Engineer: The target is a class I SAM-dependent methyltransferase from Cyanophyceae, possibly just one domain of it: MQRKWLFKWNKPKKVLWYSESEFDEVWKNRIAVMASYINISGTVADFGCGLMWLEPLLKPENSYLPIDYISRDSRTLVINLNVDLIPEINAEIAFLSGVLEYVEDVNNFICQLINRNFKKIILSYCTLEKFSNLNGRISLNWISHKSIFEILYLFSSKYNLVNIDDVNGNTIFVFDQKNV

The starting design is a 94-residue minibinder: EEDFETILEKAEVVLEMIKNLKNMQGSNRKSARKILKLLREAFEELMEEFKELQKEKKDDDDGDGDDDSDEVKEPFEEIEELFEELKESFKENK

In silico complex, binder last:
Amino acid sequence: MQRKWLFKWNKPKKVLWYSESEFDEVWKNRIAVMASYINISGTVADFGCGLMWLEPLLKPENSYLPIDYISRDSRTLVINLNVDLIPEINAEIAFLSGVLEYVEDVNNFICQLINRNFKKIILSYCTLEKFSNLNGRISLNWISHKSIFEILYLFSSKYNLVNIDDVNGNTIFVFDQKNV
Amino acid sequence: EEDFETILEKAEVVLEMIKNLKNMQGSNRKSARKILKLLREAFEELMEEFKELQKEKKDDDDGDGDDDSDEVKEPFEEIEELFEELKESFKENK
């Protein structure tokens, strides 16, 4: 790659996730589709919760646990997914909308996640099948680059894929915990 | 980067996922068909990777490891047997 001409797309704008302008309202539709797969009772751990657009969509049988790298409110369990180990989390459902793209060691993160005993994991990911241009992915601050099967493989020891969907170029994975 | 062991492990995962689709029957039928298609695509990719690795091993001809190289032949036979089982499983799970 040419050093001078390519350095600007190798240095994406810093996004800190502080202001509402950094969040795209189109993501509300993806979150709504993902929330429709919440079909068991219990606490929903919303990883990378952002503006908490999931919370008003939850049914009365679901409690809400916001997780983010900064405190969004007094309930927030503060975890930096690129630095911290995932602690024990008292929740039945893990919800990850637009999170894995920003995880540096996504293999290790998924390894930790599948060992936290969630009954259901619902996640979105822009897979290589949907967008394969590596420079384009990097320009969006995406650090991980996985195909659909690579995602399935990483969950396969502990989870069964029970649904798959697509929303606006994102693949939605719905996993149920295996009976072990 | 892929070796025979990795191809075998991935093929075993594909087979396990196909078997799990039986447990999805009923209300999840539409999702099962989508998943089966994705698994078939992954299997096809594994077959191509296997062929490429076989070609690389033949081209690299280490000069020896002929009759007593059961280690290399065993992975080939295991993968070929598993691929045949996968082909049958895909026929049964249309």
């Amino acid at each position: 790659m040419q050093r001078k001409w390519l350095f600007k797309w190798n240095k994406p704008k810093k996004v800190l996730w502080y202001s509402e302008s950094e969040f795209d309202e189109v993501w509300k539709n993806r979150i709504a589709v993902m929330a429709s797969y919440i079909n068991i009772s219990g606490t929903v751990a919303d990883f990378g919760c952002g503006l908490m657009w999931l919370e008003p969509l939850l049914k009365p049988e679901n409690s809400y646990l916001p997780i983010d790298y900064i405190s969004r409110d007094s309930r927030t369990l503060v975890i930096n997914l690129n630095v911290d180990l995932i602690p024990e989390i008292n929740a039945e459902i893990a919800f990850l909308s637009g999170v894995l793209e920003y995880v540096e060691d996504v293999n290790n993160f998924i390894c930790q996640l599948i060992n936290r005993n969630f009954k259901k994991i619902i996640l979105s990911y822009c897979t290589l099948e949907k967008f394969s241009n590596l420079n384009g992915r990097i320009s969006l601050n995406w650090i991980s680059h996985k195909s659909i099967f690579e995602i399935l493989y990483l969950f396969s020891s502990k989870y069964n894929l029970v649904n798959i969907d697509d929303v606006n170029g994102n693949t939605i994975f719905v996993f149920d915990q295996k009976n072990v | 980067e892929e070796d025979f062991e990795t191809i075998l492990e991935k093929a075993e995962v594909v087979l396990e996922m196909i078997k799990n689709l039986k447990n999805m029957q009923g209300s999840n039928r539409k999702s099962a068909r989508k998943i089966l298609k994705l698994l078939r695509e992954a299997f096809e990719e594994l077959m191509e990777e296997f062929k490429e690795l076989q070609k690389e091993k033949k081209d690299d001809d280490d000069g020896d490891g002929d009759d007593d190289s059961d280690e290399v032949k065993e992975p080939f036979e295991e993968i070929e047997e598993l691929f045949e089982e996968l082909k049958e499983s895909f026929k049964e799970n249309k």

How does it sit?

Analyst: Its first two helices lie across a largely hydrophobic patch. On helix 1, K10, V13, V14 and M17 cover target F149, L152 and Y153, while E16 forms a salt bridge with target K178. N20 and the loop residue M24 meet target N160 and V162. On helix 2, S31, K34, I35, L38 and A42 reach target L161, N163, I164, I148 and F149. All structures and outcomes here are computed estimates that only experiments could confirm.

Engineer: In the first round, my colleague thinks K10D+E16H+R29L binds more poorly than the starting design, our parent. Is that so?

Analyst: Yes, predicted binding is far worse, with no reliable pose. In the parent, K10 rests against target F149 and Y153, E16 pairs with target K178, and R29 on helix 2 has no lasting contact. Histidine lacks the negative charge for that pairing, a plausible cost, though any of the three mutations could contribute.

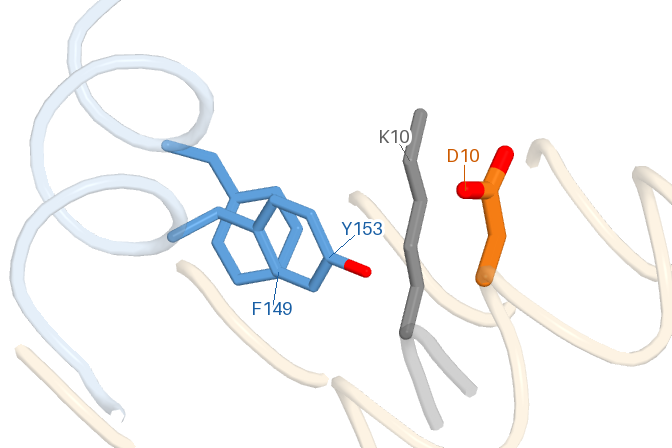
K10D is overlaid on the parent's pose near target F149 and Y153, with the old side chain gray, the new one orange and target residues blue. Each close-up shows one of several predicted models, with close polar atoms joined by dashes; only those that persist from model to model count as bonds in the text.

Engineer: E16R+K34L: good idea or bad idea for binding?

Analyst: Bad idea; predicted affinity drops sharply, and the placement is uncertain. Arginine puts a positive charge where glutamate paired with target K178, so repulsion is possible. Leucine also replaces the lysine lying against target I164, and the two effects can't be separated.

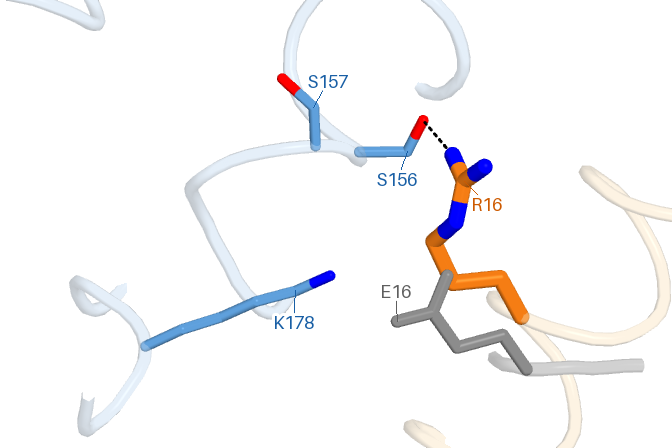
E16R is shown with target S156, S157 and K178.

Engineer: Does E16F+M17A improve complementarity?

Analyst: No, modelled binding is much poorer, again without a trustworthy pose. Phenylalanine cannot form the salt bridge to target K178, and alanine probably falls short of target L152, which M17 covers. Helix 1 may lose both an ionic and a hydrophobic hold.

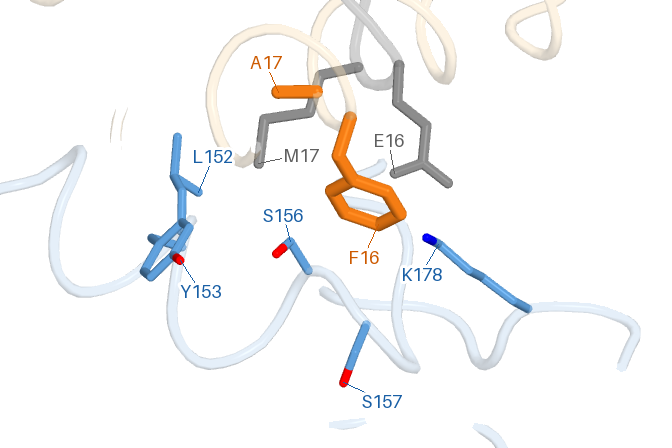
E16F+M17A is overlaid on the parent's pose beside target L152, Y153, S156 and K178.

Engineer: Tell me whether K10A+S31R binds better or worse than the parent.

Analyst: Far worse, by prediction, and no dependable arrangement emerges. Alanine trims the side chain touching target F149 and Y153. The small S31 hydrogen-bonds to target N163, and a long, charged arginine may be awkward there, but that is only an inference.

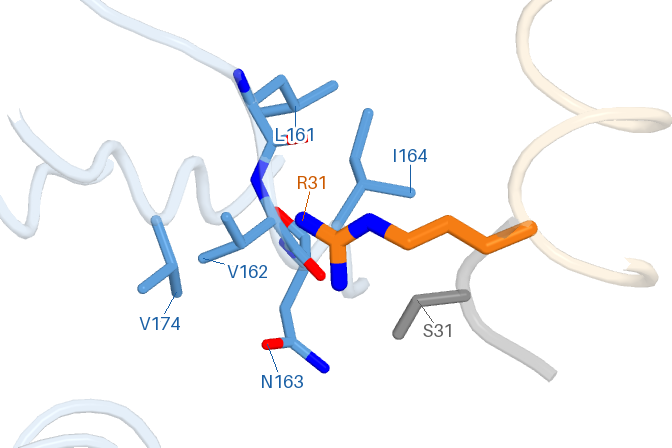
S31R is overlaid on the parent's pose beside target L161, V162, N163 and I164.

Engineer: My colleague expects E9I+M24V to weaken binding. Do you agree?

Analyst: Yes, the predicted loss is large. On helix 1, E9 only grazes target Y153, whereas isoleucine settles against it. In the loop, however, valine gives up M24's contact with target V162. The short, branched side chain seems to lack methionine's reach, and the added contact at position 9 doesn't rescue the pair.

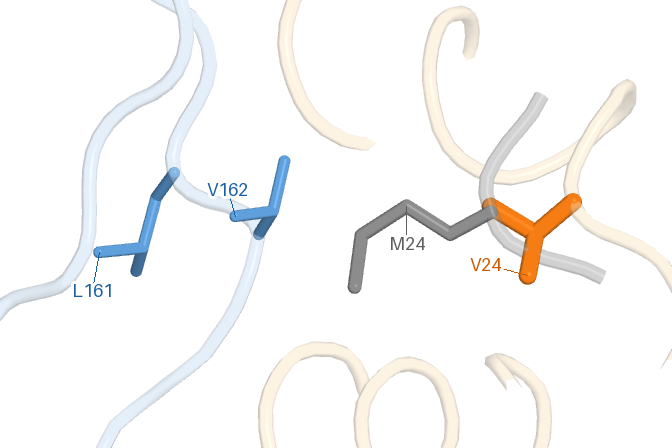
M24V is shown with target L161 and V162.

Engineer: Is K10I+A42N a good move or a bad one?

Analyst: A bad one; computed binding drops. Isoleucine keeps lysine's contacts with target F149 and Y153, and asparagine extends position 42 from target F149 to E129 and I148. Binder M17 gains target L161, and K34 hydrogen-bonds to target Y37 and N163. But the E16 salt bridge and N20's hydrogen bond to target N160 disappear, which may outweigh those gains.

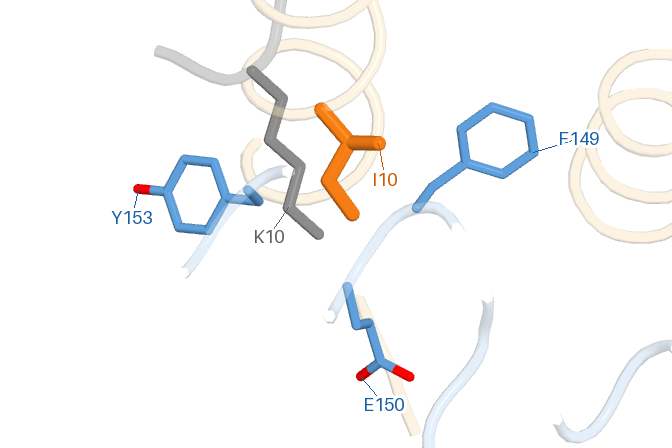
K10I is shown with target F149, E150 and Y153.

Engineer: Does K34W+A42Q make the interface fit better?

Analyst: Yes, predicted binding improves, and this becomes the parent. Position 34 trades target I164 for I148, whose hydrocarbon side chain suits tryptophan's broad ring. Glutamine stays against target F149, as alanine did. The binder shifts, bringing M24 onto target N163, S31 onto I164 and L39 onto F149, while N20 loses its hydrogen bond to N160. The gain may come from this reseating as much as from either side chain.

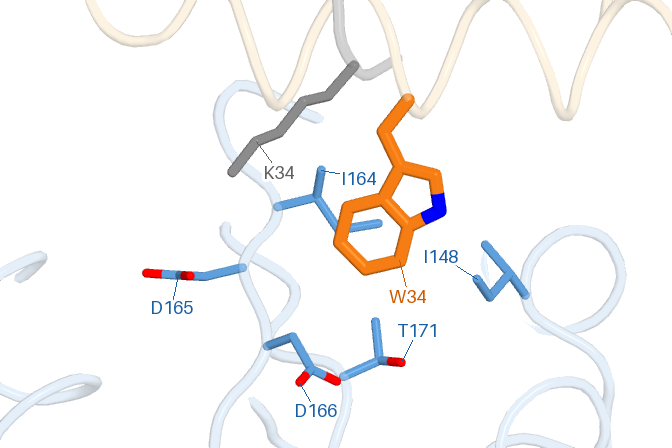
K34W is shown with target I148, I164, D165, D166 and T171.

Engineer: Is W34T+L38F+Q42L better or worse than that new parent?

Analyst: Much worse in the prediction. Threonine loses tryptophan's hold on target I148, only brushing N163 and I164, and leucine at 42 leaves target F149 and scarcely reaches L152. Phenylalanine at 38 spreads from target I148 to L152, L161 and I164, but the pose moves. Despite new contacts from S31 and I35 to target N163, binder K10, V13 and M24 lose target Y153, S156 and N163, respectively. Extra bulk at 38 may displace the binder more than it helps.

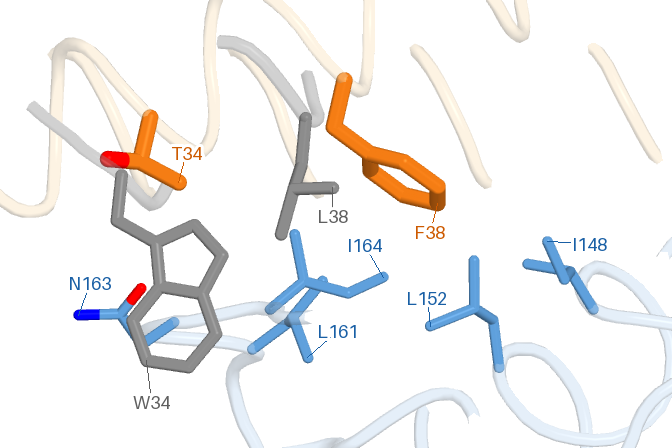
L38F+W34T is shown near target I148, L152, L161, N163 and I164, with the parent overlaid on the new pose.

Engineer: My colleague suspects I35V+S69F binds more poorly than the parent. Does it?

Analyst: No, it is predicted to bind more strongly, and both mutations carry forward. Isoleucine at 35 touches target I164; the smaller valine touches both I164 and I148, perhaps letting helix 2 nestle more comfortably, although L39 leaves target F149. Position 69, on helix 3, has no persistent target contact before or after, so contacts can't explain any part it plays.

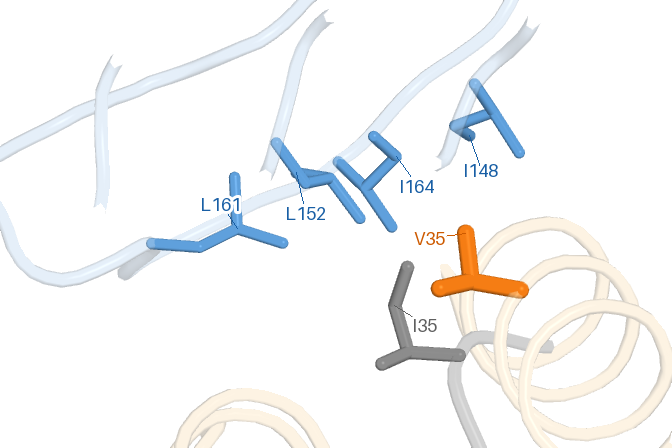
I35V is shown with target I148, L152, L161 and I164.

Engineer: What about S31M+Q42F, good or bad for binding?

Analyst: Neither, really. Predicted binding holds steady, and the parent stays. Methionine keeps serine's contacts with target I164 and D165 and adds D166, while phenylalanine meets target F149 just as glutamine does. The larger side chains seem tolerated together, without any net benefit.

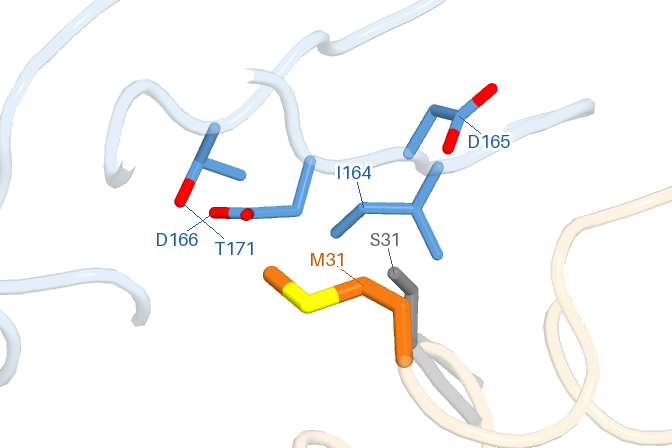
S31M is shown with target I164, D165, D166 and T171.

Engineer: Does E9I+V13L+S27D improve complementarity?

Analyst: No, computed binding worsens greatly. In this parent, E9 lies against target Y153 and hydrogen-bonds to it; isoleucine can't make that bond and hardly reaches the ring. Leucine at 13 keeps valine's contacts with target F149, Y153 and S156, and aspartate at loop position 27 loses a faint touch on target N163. The missing hydrogen bond is the clearest suspect, though it isn't isolated.

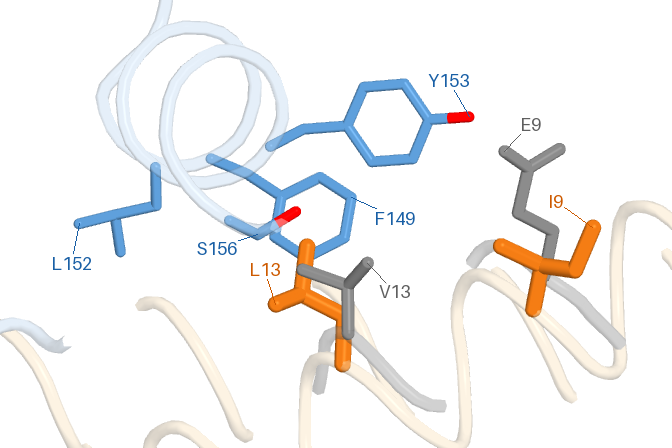
V13L+E9I is shown with target F149, L152, Y153 and S156.

Engineer: Tell me whether V35I+Q42M comes out ahead of the parent or behind it.

Analyst: Far behind in predicted binding. Restoring isoleucine keeps target I164 but loses I148, while methionine at 42 stays on target F149. Binder L21 gains target L161, but E9's packing on target Y153, V13's on F149 and N20's hydrogen bond to the L161 backbone all go. The extra carbon at 35 may disturb how both helices sit, which fits the earlier gain with valine, though methionine could share the blame.

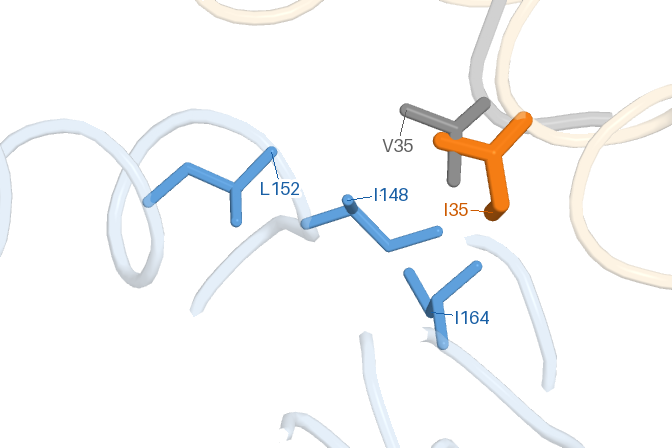
V35I is shown with target I148, L152 and I164.

Engineer: My colleague thinks E9M+M24Q+N28I loses affinity. What is your view?

Analyst: The prediction agrees, by a wide margin. Methionine at 9 loses the hydrogen bond to target Y153. In the loop, M24 lies along the target strand from L161 to I164, whereas the more polar glutamine only skims V162, and isoleucine at 28 loses asparagine's contact with target D165. Binder S31 gains a hydrogen bond to the target I164 backbone but leaves D165, and N20 stops packing against target L161. The loop appears to peel away.

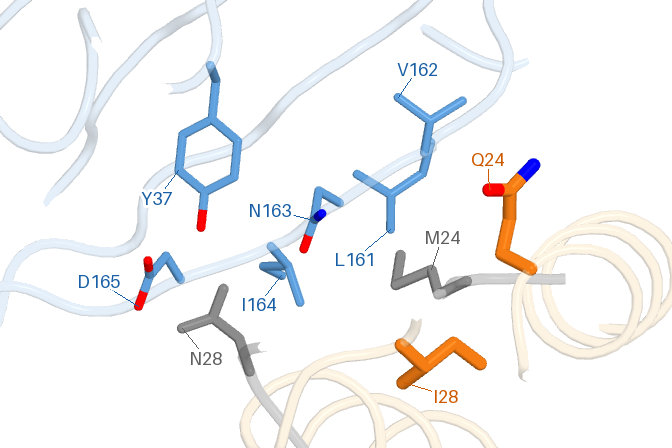
M24Q+N28I is shown with target Y37 and the stretch from L161 to D165.

Engineer: K10D+L38K+K94E: good idea or bad idea?

Analyst: Good idea; predicted affinity rises, and this becomes the parent. Lysine at 38 keeps leucine's contacts with target E129 and I148. Its hydrocarbon stem can cover I148 while its charge may complement E129, although no salt bridge appears. Aspartate at 10 keeps target F149 but leaves Y153, and E9 stops packing on Y153 while retaining its hydrogen bond. Terminal position 94 stays clear of the target. No single mutation earns the credit, but K10D, also present in the first round, is evidently tolerated here.

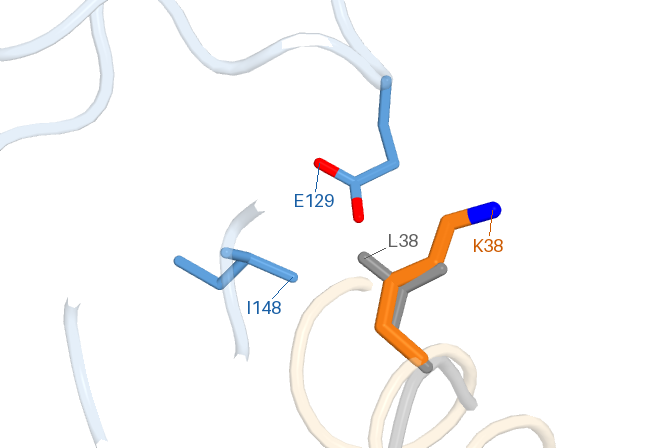
L38K is shown with target E129 and I148.

Engineer: Does E9F+M24R give a better-matched interface?

Analyst: No, modelled binding worsens, so the parent stays. Phenylalanine replaces E9's hydrogen bond to target Y153 with a glancing touch. Arginine is long, yet it only grazes target V162, where methionine spans L161 to I164. Position 24 seems to need hydrophobic character as well as reach, though every round that changes it also changes position 9.

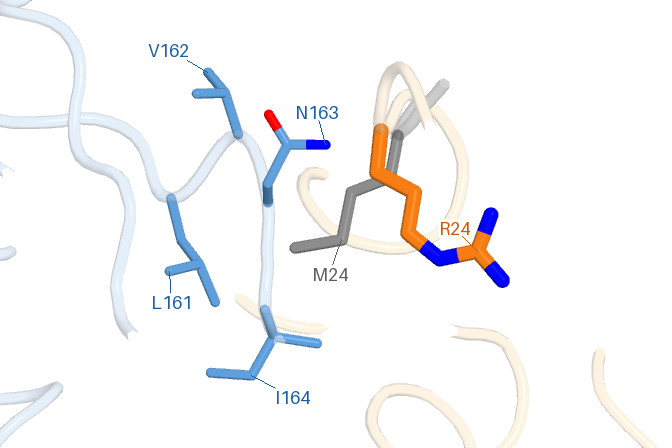
M24R is shown with target L161, V162, N163 and I164.

Engineer: Which design is best overall?

Analyst: The one carrying K10D+K34W+I35V+L38K+A42Q+S69F+K94E, predicted to bind far better than the start, with a confidently modelled interface: EEDFETILEDAEVVLEMIKNLKNMQGSNRKSARWVLKKLREQFEELMEEFKELQKEKKDDDDGDGDDDFDEVKEPFEEIEELFEELKESFKENE

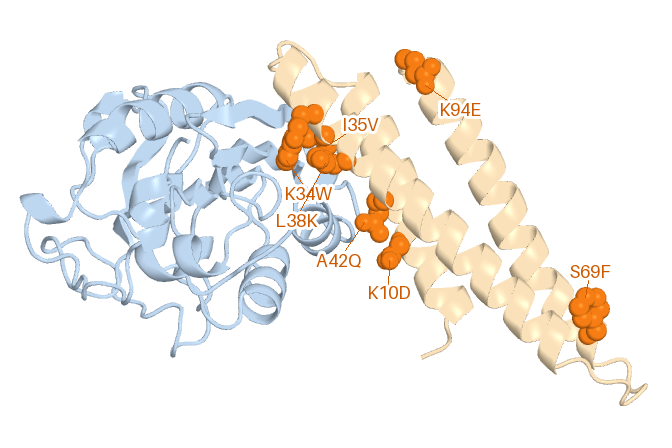
The final complex shows the target in pale blue, the binder in pale orange and side chains that differ from the start as orange spheres.

Engineer: So what does this target want from a binder?

Analyst: The predictions favor a hydrophobic center with polar partners around it. On helix 1, V13, V14 and M17 cover target F149, Y153 and L152, flanked by glutamates at 9 and 16 that engage target Y153 and K178. N20 hydrogen-bonds to the target L161 backbone, M24 lays a long, nonpolar side chain along that strand, and N28 hydrogen-bonds to target D165.

On helix 2, they favor a large aromatic at 34 against target E129, K130 and I148, a compact valine at 35 against I164, and lysine at 38 beside E129 and I148. Positions 31 and 42, facing target I164 and F149, accept serine and glutamine or, together, methionine and phenylalanine.

Since mutations always come in groups, the warnings are tentative. The predictions argue against removing either glutamate, shortening M17, putting short or polar side chains at 24, placing arginine at 31, or adding bulk at 35 and 38.